Engineer: The starting design is an antibody Fv against a cytidine deaminase from unclassified Candidatus Heimdallarchaeota.

Target, possibly a single domain: MEEDMILKLKKIAKEAMSKAYAPYSGFIVGAALLSEDEQIFSGCNIENKSLTPTVCAERTAIFKAISEGVLNFKAMGIITTDDNFTAPCGVCRQVMSEFMDDNFKIILFNNKGESKKYDFGYFFKGRFEPNSKIGNKKN

Starting Fv: VH: QVQLVQSGAEVRKPGASVKVSCKASGDTSYYHITSWVRQAPGQGLEWMGSIQNPRFPAAYAQKFQGRVTITADESTSTAYMELSSLRSEDTAIYYCARTGSGSPFLASWGKGTLVTVSS VL: DIQMTQSPSTLSASIGDRVTITCRASEGIDDKLAWYQQKPGKAPKLLIYKADSLQSGAPSRFSGSGSGTDFTLTISSLQPDDFATYYCQQAKDLSRTFGGGTKLEIK

Predicted starting complex, target first:
């Protein structure tokens, strides 16, 4: 993936992060989801008083894209206000596994402007398969 | 480090309104939540309300709902609290306080603004 | 709004004493509890966050414990600088209410 696209994803994720609704934690996250046809869908975290209804930035971006009819993705940039790199949480990894293969690119940005690149398969080993191993052949 | 500079002391009559400002300086680039907390003479701390992002409604303590308005201007790093229909019981020091990065807890405090309500 | 009940309201103690102050929430707040110290004529200062984490620059003789509804601030060996008023505050919901305070006085 080209460096100019990585910088574009960073910029869009950072703009999305500034729109977060995080009154309970003050911790904000932005995401920029890149489709195969090079559309970009942004998302920010949207907190709820109870933990379960909280929607992370990653899921906000994915749900936006899906609801607009876009189903094929190649990368996501994720930025936080943390000096450390923040990987997607388990719920977000599970949602991503529904639409993304192991080669989907994840770029993590920290508060210092640094980045790390990963394949999704690094974060999500052993996809949930409610059927037998035979079910792995399709959704 | 963030410093919070509040506007000066105010004297008002019952029934009037007052608006207090809180300007942040120093390292203001991090994302934050600003709260307003008052303290009447000899009394405890009382949370009045908070604002994170001015595009969303501020949150207010039930006791002050309908009388307090909290706003923020991101371009000037300034938050505001306006209290209307003042009573003598509203005589207090009004603090602004700001969360630290990625935290809901109030790490930085202004020095307070004395508001005196007297006839 | 979540109500925070703090006890005792006033506590008299001597230098060197172990001091315990309690705070109770009207509903579960997980670990979303802070302790603040306030000296006369000064703004409050964050002392403990997330129930048990010591704020940078705070003396190690301060500790916090608890989760859910019941929380404790402990001073292991009271020093002259510790005579102040202490407040708990919940940050579980938007209401962010304070406890009534505990004034710690020299015996």
């Amino acid at each position: 993936m080209e460096e100019d696209m990585i910088l574009k994803l960073k910029k869009i994720a950072k703009e999305a992060m500034s729109k977060a609704y995080a009154p309970y934690s003050g911790f904000i996250v932005g995401a920029a989801l890149l489709s195969e046809d090079e559309q970009i869908f942004s998302g920010c975290n949207i907190e709820n008083k109870s933990l379960t209804p909280t929607v992370c930035a990653e899921r906000t971006a994915i749900f936006k894209a899906i609801s607009e009819g876009v189903l094929n993705f190649k990368a996501m940039g994720i930025i936080t206000t943390d000096d450390n790199f923040t990987a997607p949480c388990g719920v977000c990894r599970q949602v991503m596994s529904e639409f993304m293969d192991d080669n989907f690119k994840i770029i993590l940005f920290n508060n210092k402007g640094e980045s790390k690149k990963y394949d999704f398969g690094y974060f999500f080993k052993g996809r949930f398969e409610p059927n037998s191993k035979i079910g792995n052949k399709k959704n | 480090q963030v410093q919070l500079v509040q506007s000066g002391a105010e004297v008002r009559k019952p029934g009037a309104s007052v608006k207090v400002s809180c300007k942040a300086s120093g390292d203001t680039s991090y994302y934050h939540i600003t709260s307003w907390v008052r303290q009447a003479p000899g009394q405890g701390l009382e949370w009045m309300g908070s604002i994170q992002n001015p595009r969303f409604p501020a949150a207010y303590a039930q006791k002050f709902q309908g009388r307090v308005t909290i706003t923020a201007d991101e371009s000037t790093s300034t938050a505001y609290m306006e209290l209307s229909s003042l009573r003598s019981e509203d005589t207090a020091i009004y603090y602004c306080a700001r969360t630290g990065s990625g935290s809901p807890f109030l790490a930085s405090w202004g020095k307070g603004t004395l508001v005196t309500v007297s006839s | 709004d979540i109500q925070m009940t703090q006890s005792p309201s006033t506590l008299s103690a001597s230098i060197g004493d172990r001091v315990t102050i309690t705070c109770r929430a009207s509903e579960g707040i997980d670990d979303k509890l802070a302790w603040y110290q306030q000296k006369p004529g000064k703004a409050p200062k964050l002392l403990i966050y997330k129930a048990d984490s010591l704020q940078s620059g705070a003396p190690s003789r301060f500790s916090g414990s608890g989760s859910g509804t019941d929380f404790t601030l402990t001073i292991s060996s009271l020093q002259p600088d510790d005579f102040a008023t202490y407040y708990c505050q919940q940050a579980k919901d938007l209401s962010r209410t304070f406890g009534g305070g505990t004034k710690l006085e020299i015996k």

H: and L: mark the heavy and light chains, each numbered sequentially, and target residues have no prefix. How does it sit?

Analyst: Mostly on the target loop from Ala20 to Ile28. H:Tyr31 rests against Ile28, H:Phe56 against Tyr21, and H:Ile33, H:Gln52 and L:Leu94 around Pro23. H:Gln52, H:Asn53, H:Ser103 and L:Arg96 hydrogen-bond to the backbone of Ala22, Ser18, Ser25 and Pro23, respectively. L:Asp93 forms a salt bridge with Lys49. Nothing here has been made or measured; all structures and outcomes are computed.

Engineer: The first step is H:N53K/L:E27D. H:Asn53 in CDR-H2 bonds to Ser18, while L:Glu27 has no stable contact. What happens?

Analyst: The pair is predicted to be tolerated, and the starting design remains the current lead. The lysine only grazes Ser18, and L:Asp27 stays uninvolved. H:Arg55 gains a hydrogen bond to the Lys19 backbone, perhaps offsetting the lost one.

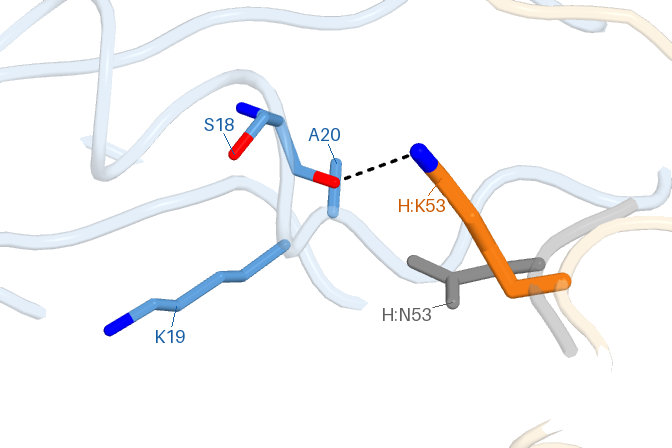
H:N53K near Ser18, Lys19 and Ala20, with the old side chain gray, the new one orange and target residues blue. The close-ups each come from a single predicted structure, whose polar contacts are dashed; the text goes by what most predictions agree on, which may be fewer bonds.

Engineer: What about L:K92V/L:D93N in CDR-L3? L:Lys92 brushes Tyr24, and L:Asp93 pairs with Lys49.

Analyst: That ranks worse and is dropped. No reliable pose emerges, so there are no new contacts to read. Both charges disappear together, and neither replacement can be blamed alone.

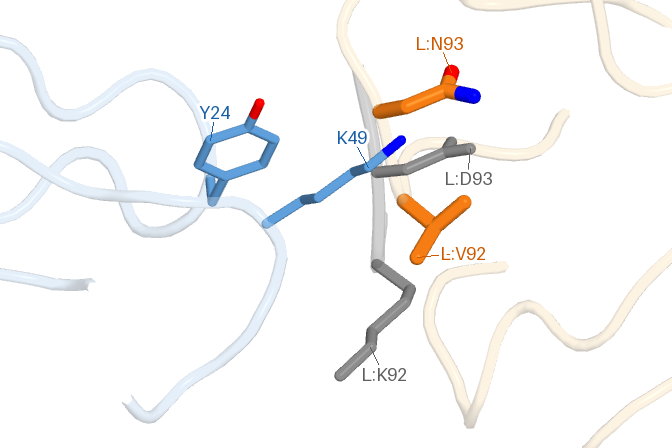
L:K92V/L:D93N with target Tyr24 and Lys49.

Engineer: H:Pro104 in CDR-H3 lightly touches Tyr24 and Ser25. How does H:P104S fare?

Analyst: Predicted binding is essentially unchanged, so proline stays. Serine makes the same faint contacts, suggesting that the rigid ring is dispensable.

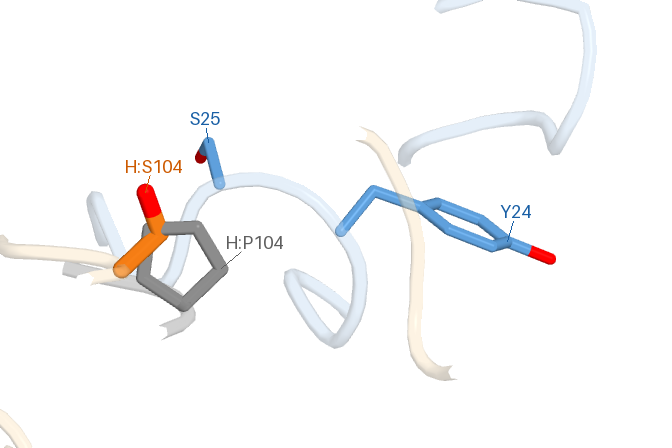
H:P104S beside target Tyr24 and Ser25.

Engineer: H:Y30F removes a hydroxyl from a CDR-H1 residue with no consistent target contact. Does it matter?

Analyst: It ranks better and becomes the current lead. Phenylalanine makes no lasting contact either, but H:Ile33 now packs against Gly26. The effect may be indirect, through how the loop settles.

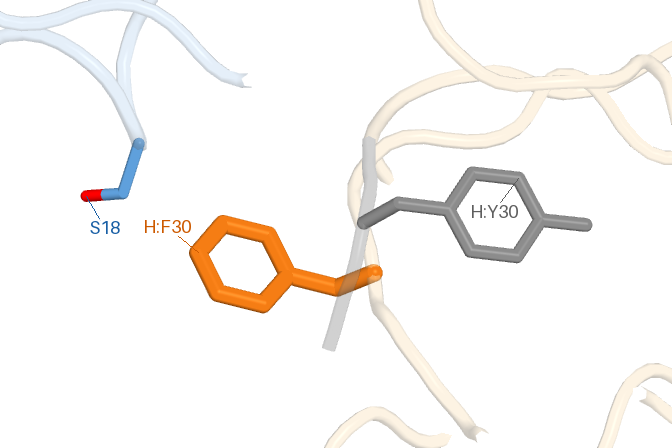
H:Y30F near target Ser18, with the old binder laid onto the new pose.

Engineer: Next door, H:Tyr31 leans on Ile28. What does H:Y31D do?

Analyst: It is expected to enhance affinity and is carried forward. Aspartate keeps the Ile28 contact and adds packing and a hydrogen bond with Thr81, although H:Pro104 slips off Ser25. A short hydrogen-bond acceptor probably suits this partly polar spot better than a large ring.

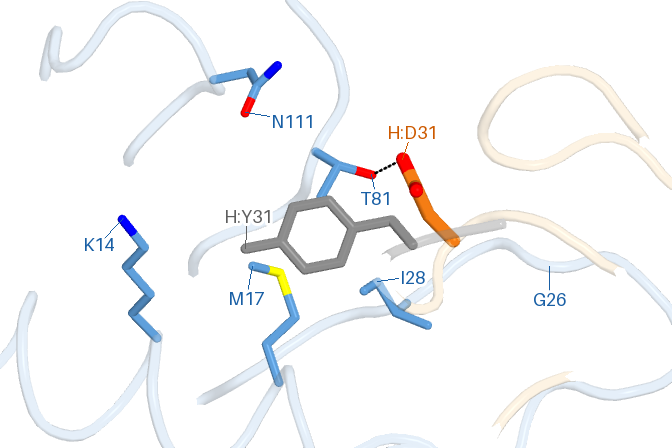
H:Y31D among target residues including Gly26, Ile28, Thr81 and Asn111.

Engineer: Then H:F56Y/L:S95P. H:Phe56 in CDR-H2 lies against Tyr21, and L:Ser95 in CDR-L3 has no regular partner on the target.

Analyst: Predicted binding is stronger, and both join the current lead. Tyrosine still packs on Tyr21 and adds a hydrogen bond to the Lys19 backbone, while H:Arg55 loses its bond there and L:Arg96 loses its bond to Pro23. L:Pro95 makes no stable contact. The new hydroxyl may help, or proline may stiffen its loop; this step cannot separate them.

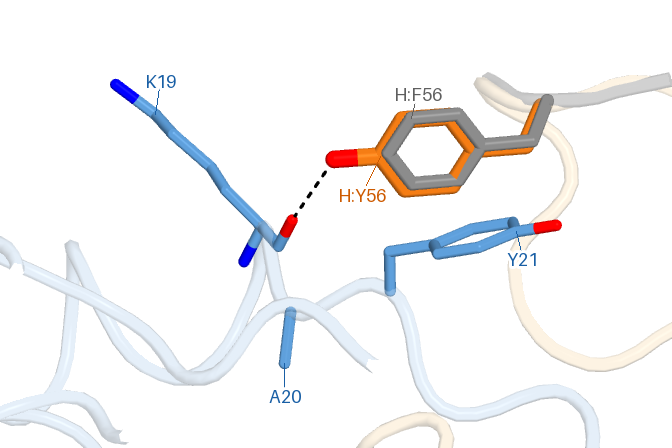
H:F56Y with target Lys19, Ala20 and Tyr21.

Engineer: L:D93G removes the side chain that packs and pairs with Lys49. What follows?

Analyst: It ranks about the same, and aspartate is retained. Glycine loses the contact, so the salt bridge appears to contribute little, as is common for exposed ion pairs. The earlier CDR-L3 setback may therefore reflect L:K92V or asparagine specifically, though the background was different.

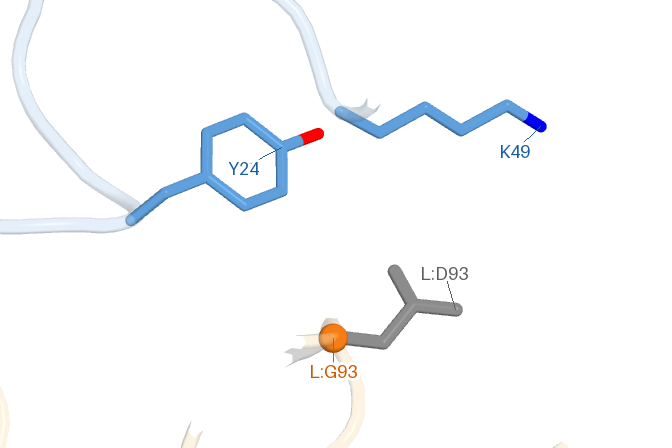
L:D93G near target Tyr24 and Lys49.

Engineer: H:Gly102 in CDR-H3 skims Ser25, Gly26 and Phe27. And with H:G102I?

Analyst: That is expected to reduce affinity, so glycine stays. Isoleucine packs against Phe27 and Asp82, and H:Pro104 returns to Ser25, but the backbone hydrogen bond between H:Ser103 and Ser25 breaks. The branched side chain probably displaces the loop at a cost that extra packing cannot repay.

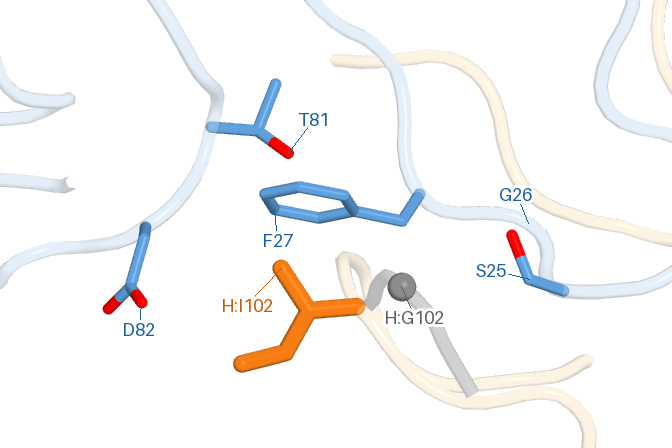
H:G102I with target Ser25, Gly26, Phe27, Thr81 and Asp82.

Engineer: How about H:Q52I? This CDR-H2 glutamine bonds to the Ala22 backbone and sits against Ala22 and Pro23.

Analyst: It ranks far worse and is discarded. Isoleucine packs on Tyr21 and Pro23 but has no side-chain group for hydrogen bonding. The bonds from H:Asp31 to Thr81, H:Asn53 to Ala20 and H:Ser103 to Ser25 also vanish, although L:Arg96 regains Pro23. Glutamine seems to position the wider polar network.

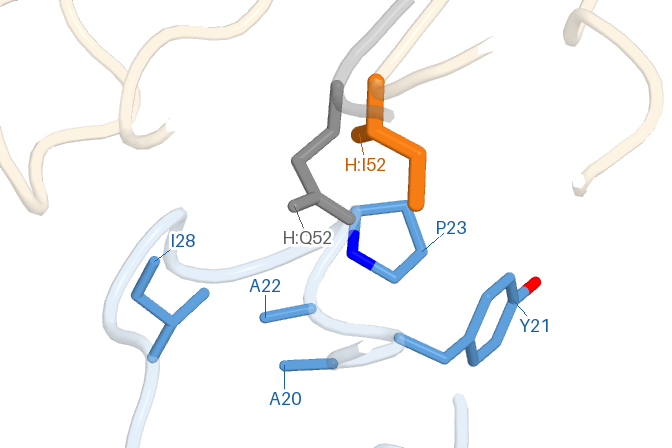
H:Q52I with target Ala20, Tyr21, Ala22, Pro23 and Ile28.

Engineer: H:Ser29 in CDR-H1 just reaches Ile28 and Thr81. What comes of H:S29R?

Analyst: The replacement is predicted to be tolerated, without displacing the current lead. Arginine packs against Thr81 and hydrogen-bonds to Asn111. Restraining such a flexible side chain may cost as much as those contacts return.

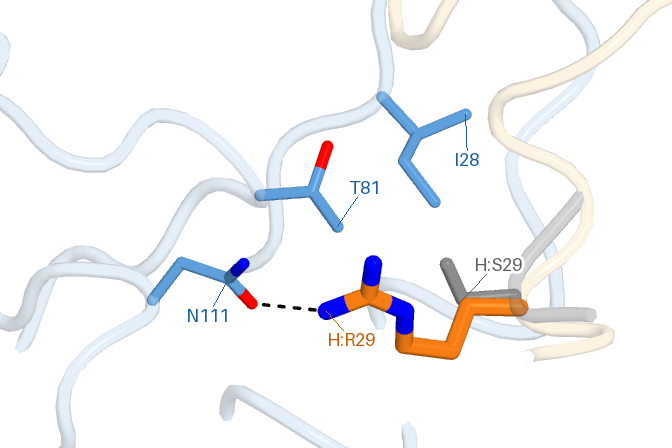
H:S29R near target Ile28, Thr81 and Asn111.

Engineer: In the current lead, H:Phe30 now rests on Ser18. What does H:F30T change?

Analyst: The ranking hardly moves, and phenylalanine stays. Threonine gives up Ser18 and only brushes Ile28, so the ring's packing looks unnecessary.

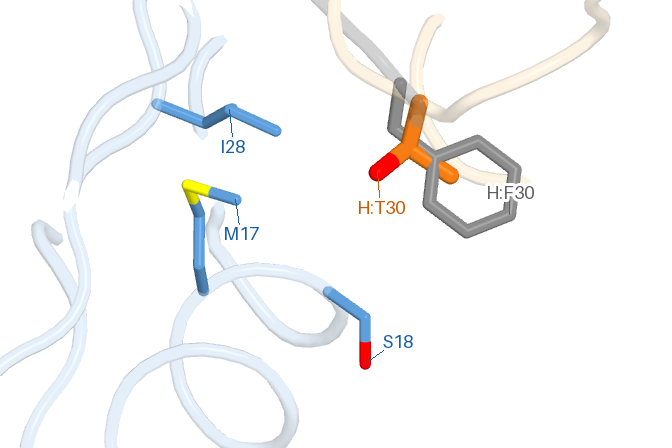
H:F30T with target Met17, Ser18 and Ile28.

Engineer: And H:F30T/H:H32Q? Besides the ring on Ser18, that replaces a histidine lightly touching Gly26.

Analyst: Predicted binding is much weaker, and the pair is set aside. Neither new residue holds a target contact, though H:Pro104 regains Ser25 and L:Arg96 regains Pro23. Since H:F30T alone is tolerated, suspicion falls on H:H32Q or the combination. Histidine may support the shape of CDR-H1, but the contacts do not explain so large a drop.

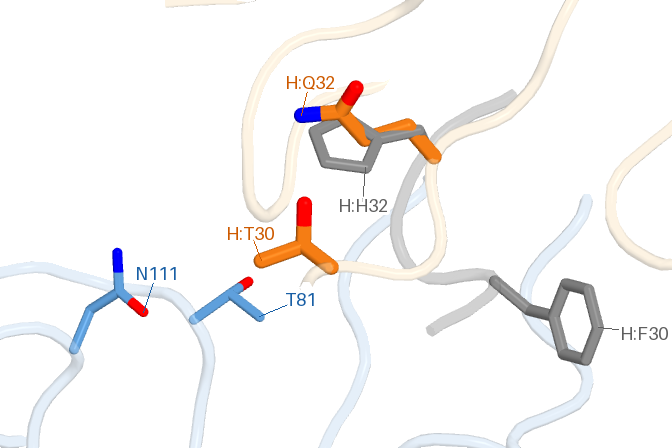
H:F30T/H:H32Q with target Thr81 and Asn111, the old binder laid onto the new pose.

Engineer: H:Ser103 bonds to Ser25 backbone to backbone. What is the effect of H:S103G?

Analyst: It is predicted to be severely damaging, so serine is kept. Glycine scarcely meets Ser25, and H:Asp31 loses its bond to Thr81, while H:Gln52 gains one to the Ala20 backbone and H:Pro104 packs on Ser25. Glycine has the necessary backbone atoms, but its flexibility probably leaves them poorly aligned.

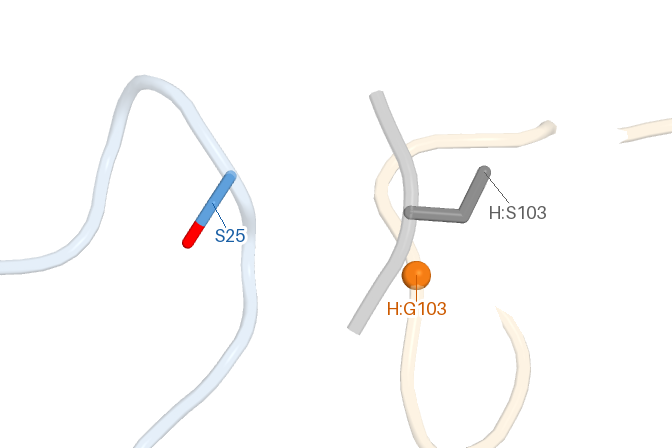
H:S103G beside target Ser25.

Engineer: In the same loop, H:Ser101 grazes Thr81. What about H:S101E?

Analyst: This ranks worse, leaving the current lead in place. Glutamate makes only glancing contact with Thr81 and Asn111. A charge without a partner may be the cost, though the contacts give no clear reason.

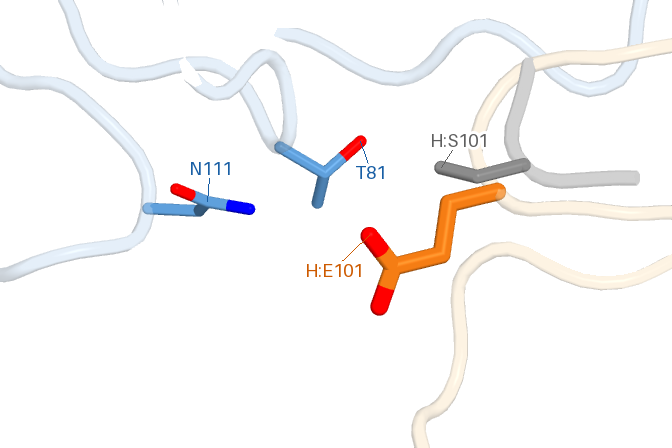
H:S101E near target Thr81 and Asn111.

Engineer: H:Tyr56 packs against Tyr21 and bonds to the Lys19 backbone. How does H:Y56I compare?

Analyst: It is expected to reduce affinity sharply and is not kept. Isoleucine still meets Tyr21 but loses the hydrogen bond. H:Gln52 also comes off Pro23, H:Arg55 comes off Lys19, and H:Asn53 loses its bond to Ala20. Gains for H:Gln52 at Ala20, H:Pro104 at Ser25 and L:Arg96 at Pro23 do not compensate. Hydrophobicity alone seems insufficient; the ring and hydroxyl may both help seat CDR-H2.

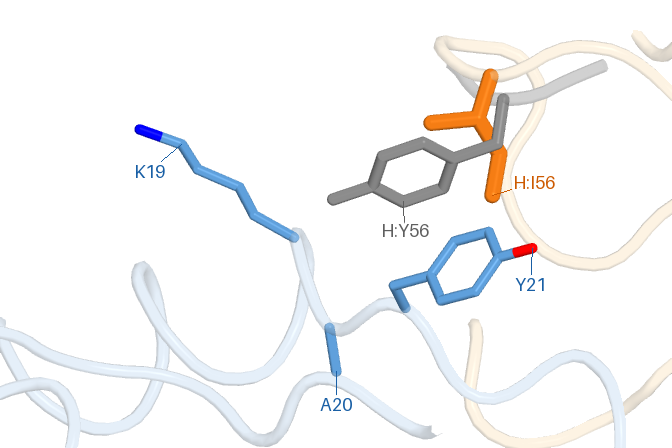
H:Y56I with target Lys19, Ala20 and Tyr21.

Engineer: Which design comes out best overall?

Analyst: The one carrying H:Y30F/H:Y31D/H:F56Y/L:S95P. It ranks far better than the start, with moderate confidence in the predicted interface.

Final Fv: VH: QVQLVQSGAEVRKPGASVKVSCKASGDTSFDHITSWVRQAPGQGLEWMGSIQNPRYPAAYAQKFQGRVTITADESTSTAYMELSSLRSEDTAIYYCARTGSGSPFLASWGKGTLVTVSS VL: DIQMTQSPSTLSASIGDRVTITCRASEGIDDKLAWYQQKPGKAPKLLIYKADSLQSGAPSRFSGSGSGTDFTLTISSLQPDDFATYYCQQAKDLPRTFGGGTKLEIK

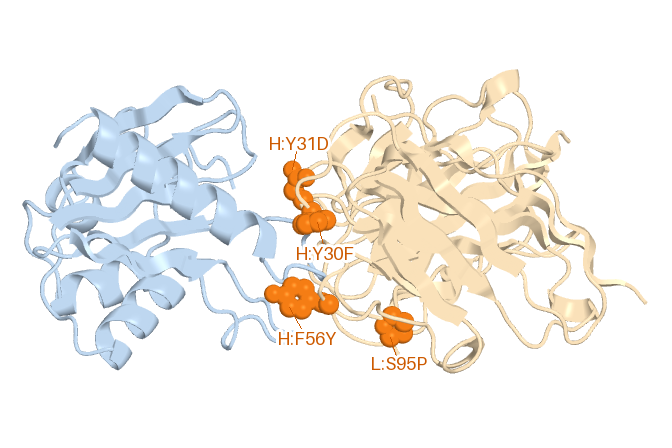
The whole final complex, with the target pale blue, the binder pale orange and side chains that differ from the start as orange spheres.

Engineer: So what does this target want from a binder?

Analyst: The predictions favor hydrogen bonds to the backbone from Ser18 to Ser25, supported by packing around Tyr21 and Pro23. That means a polar amide at H:Gln52, an aromatic ring with a hydroxyl at H:Tyr56, and H:Ser103 aligned with Ser25 beside a small H:Gly102. They also favor the short acceptor H:Asp31 facing Thr81, and probably keeping H:His32. H:Ile33 and L:Leu94 supply hydrophobic packing, though neither is varied.

There is more freedom at H:Ser29, H:Phe30 and H:Pro104, and the Lys49 salt bridge looks optional. The predictions argue against trading backbone hydrogen bonds for aliphatic bulk, loosening CDR-H3 at H:Ser103, placing glutamate at H:Ser101, or combining L:K92V with L:D93N.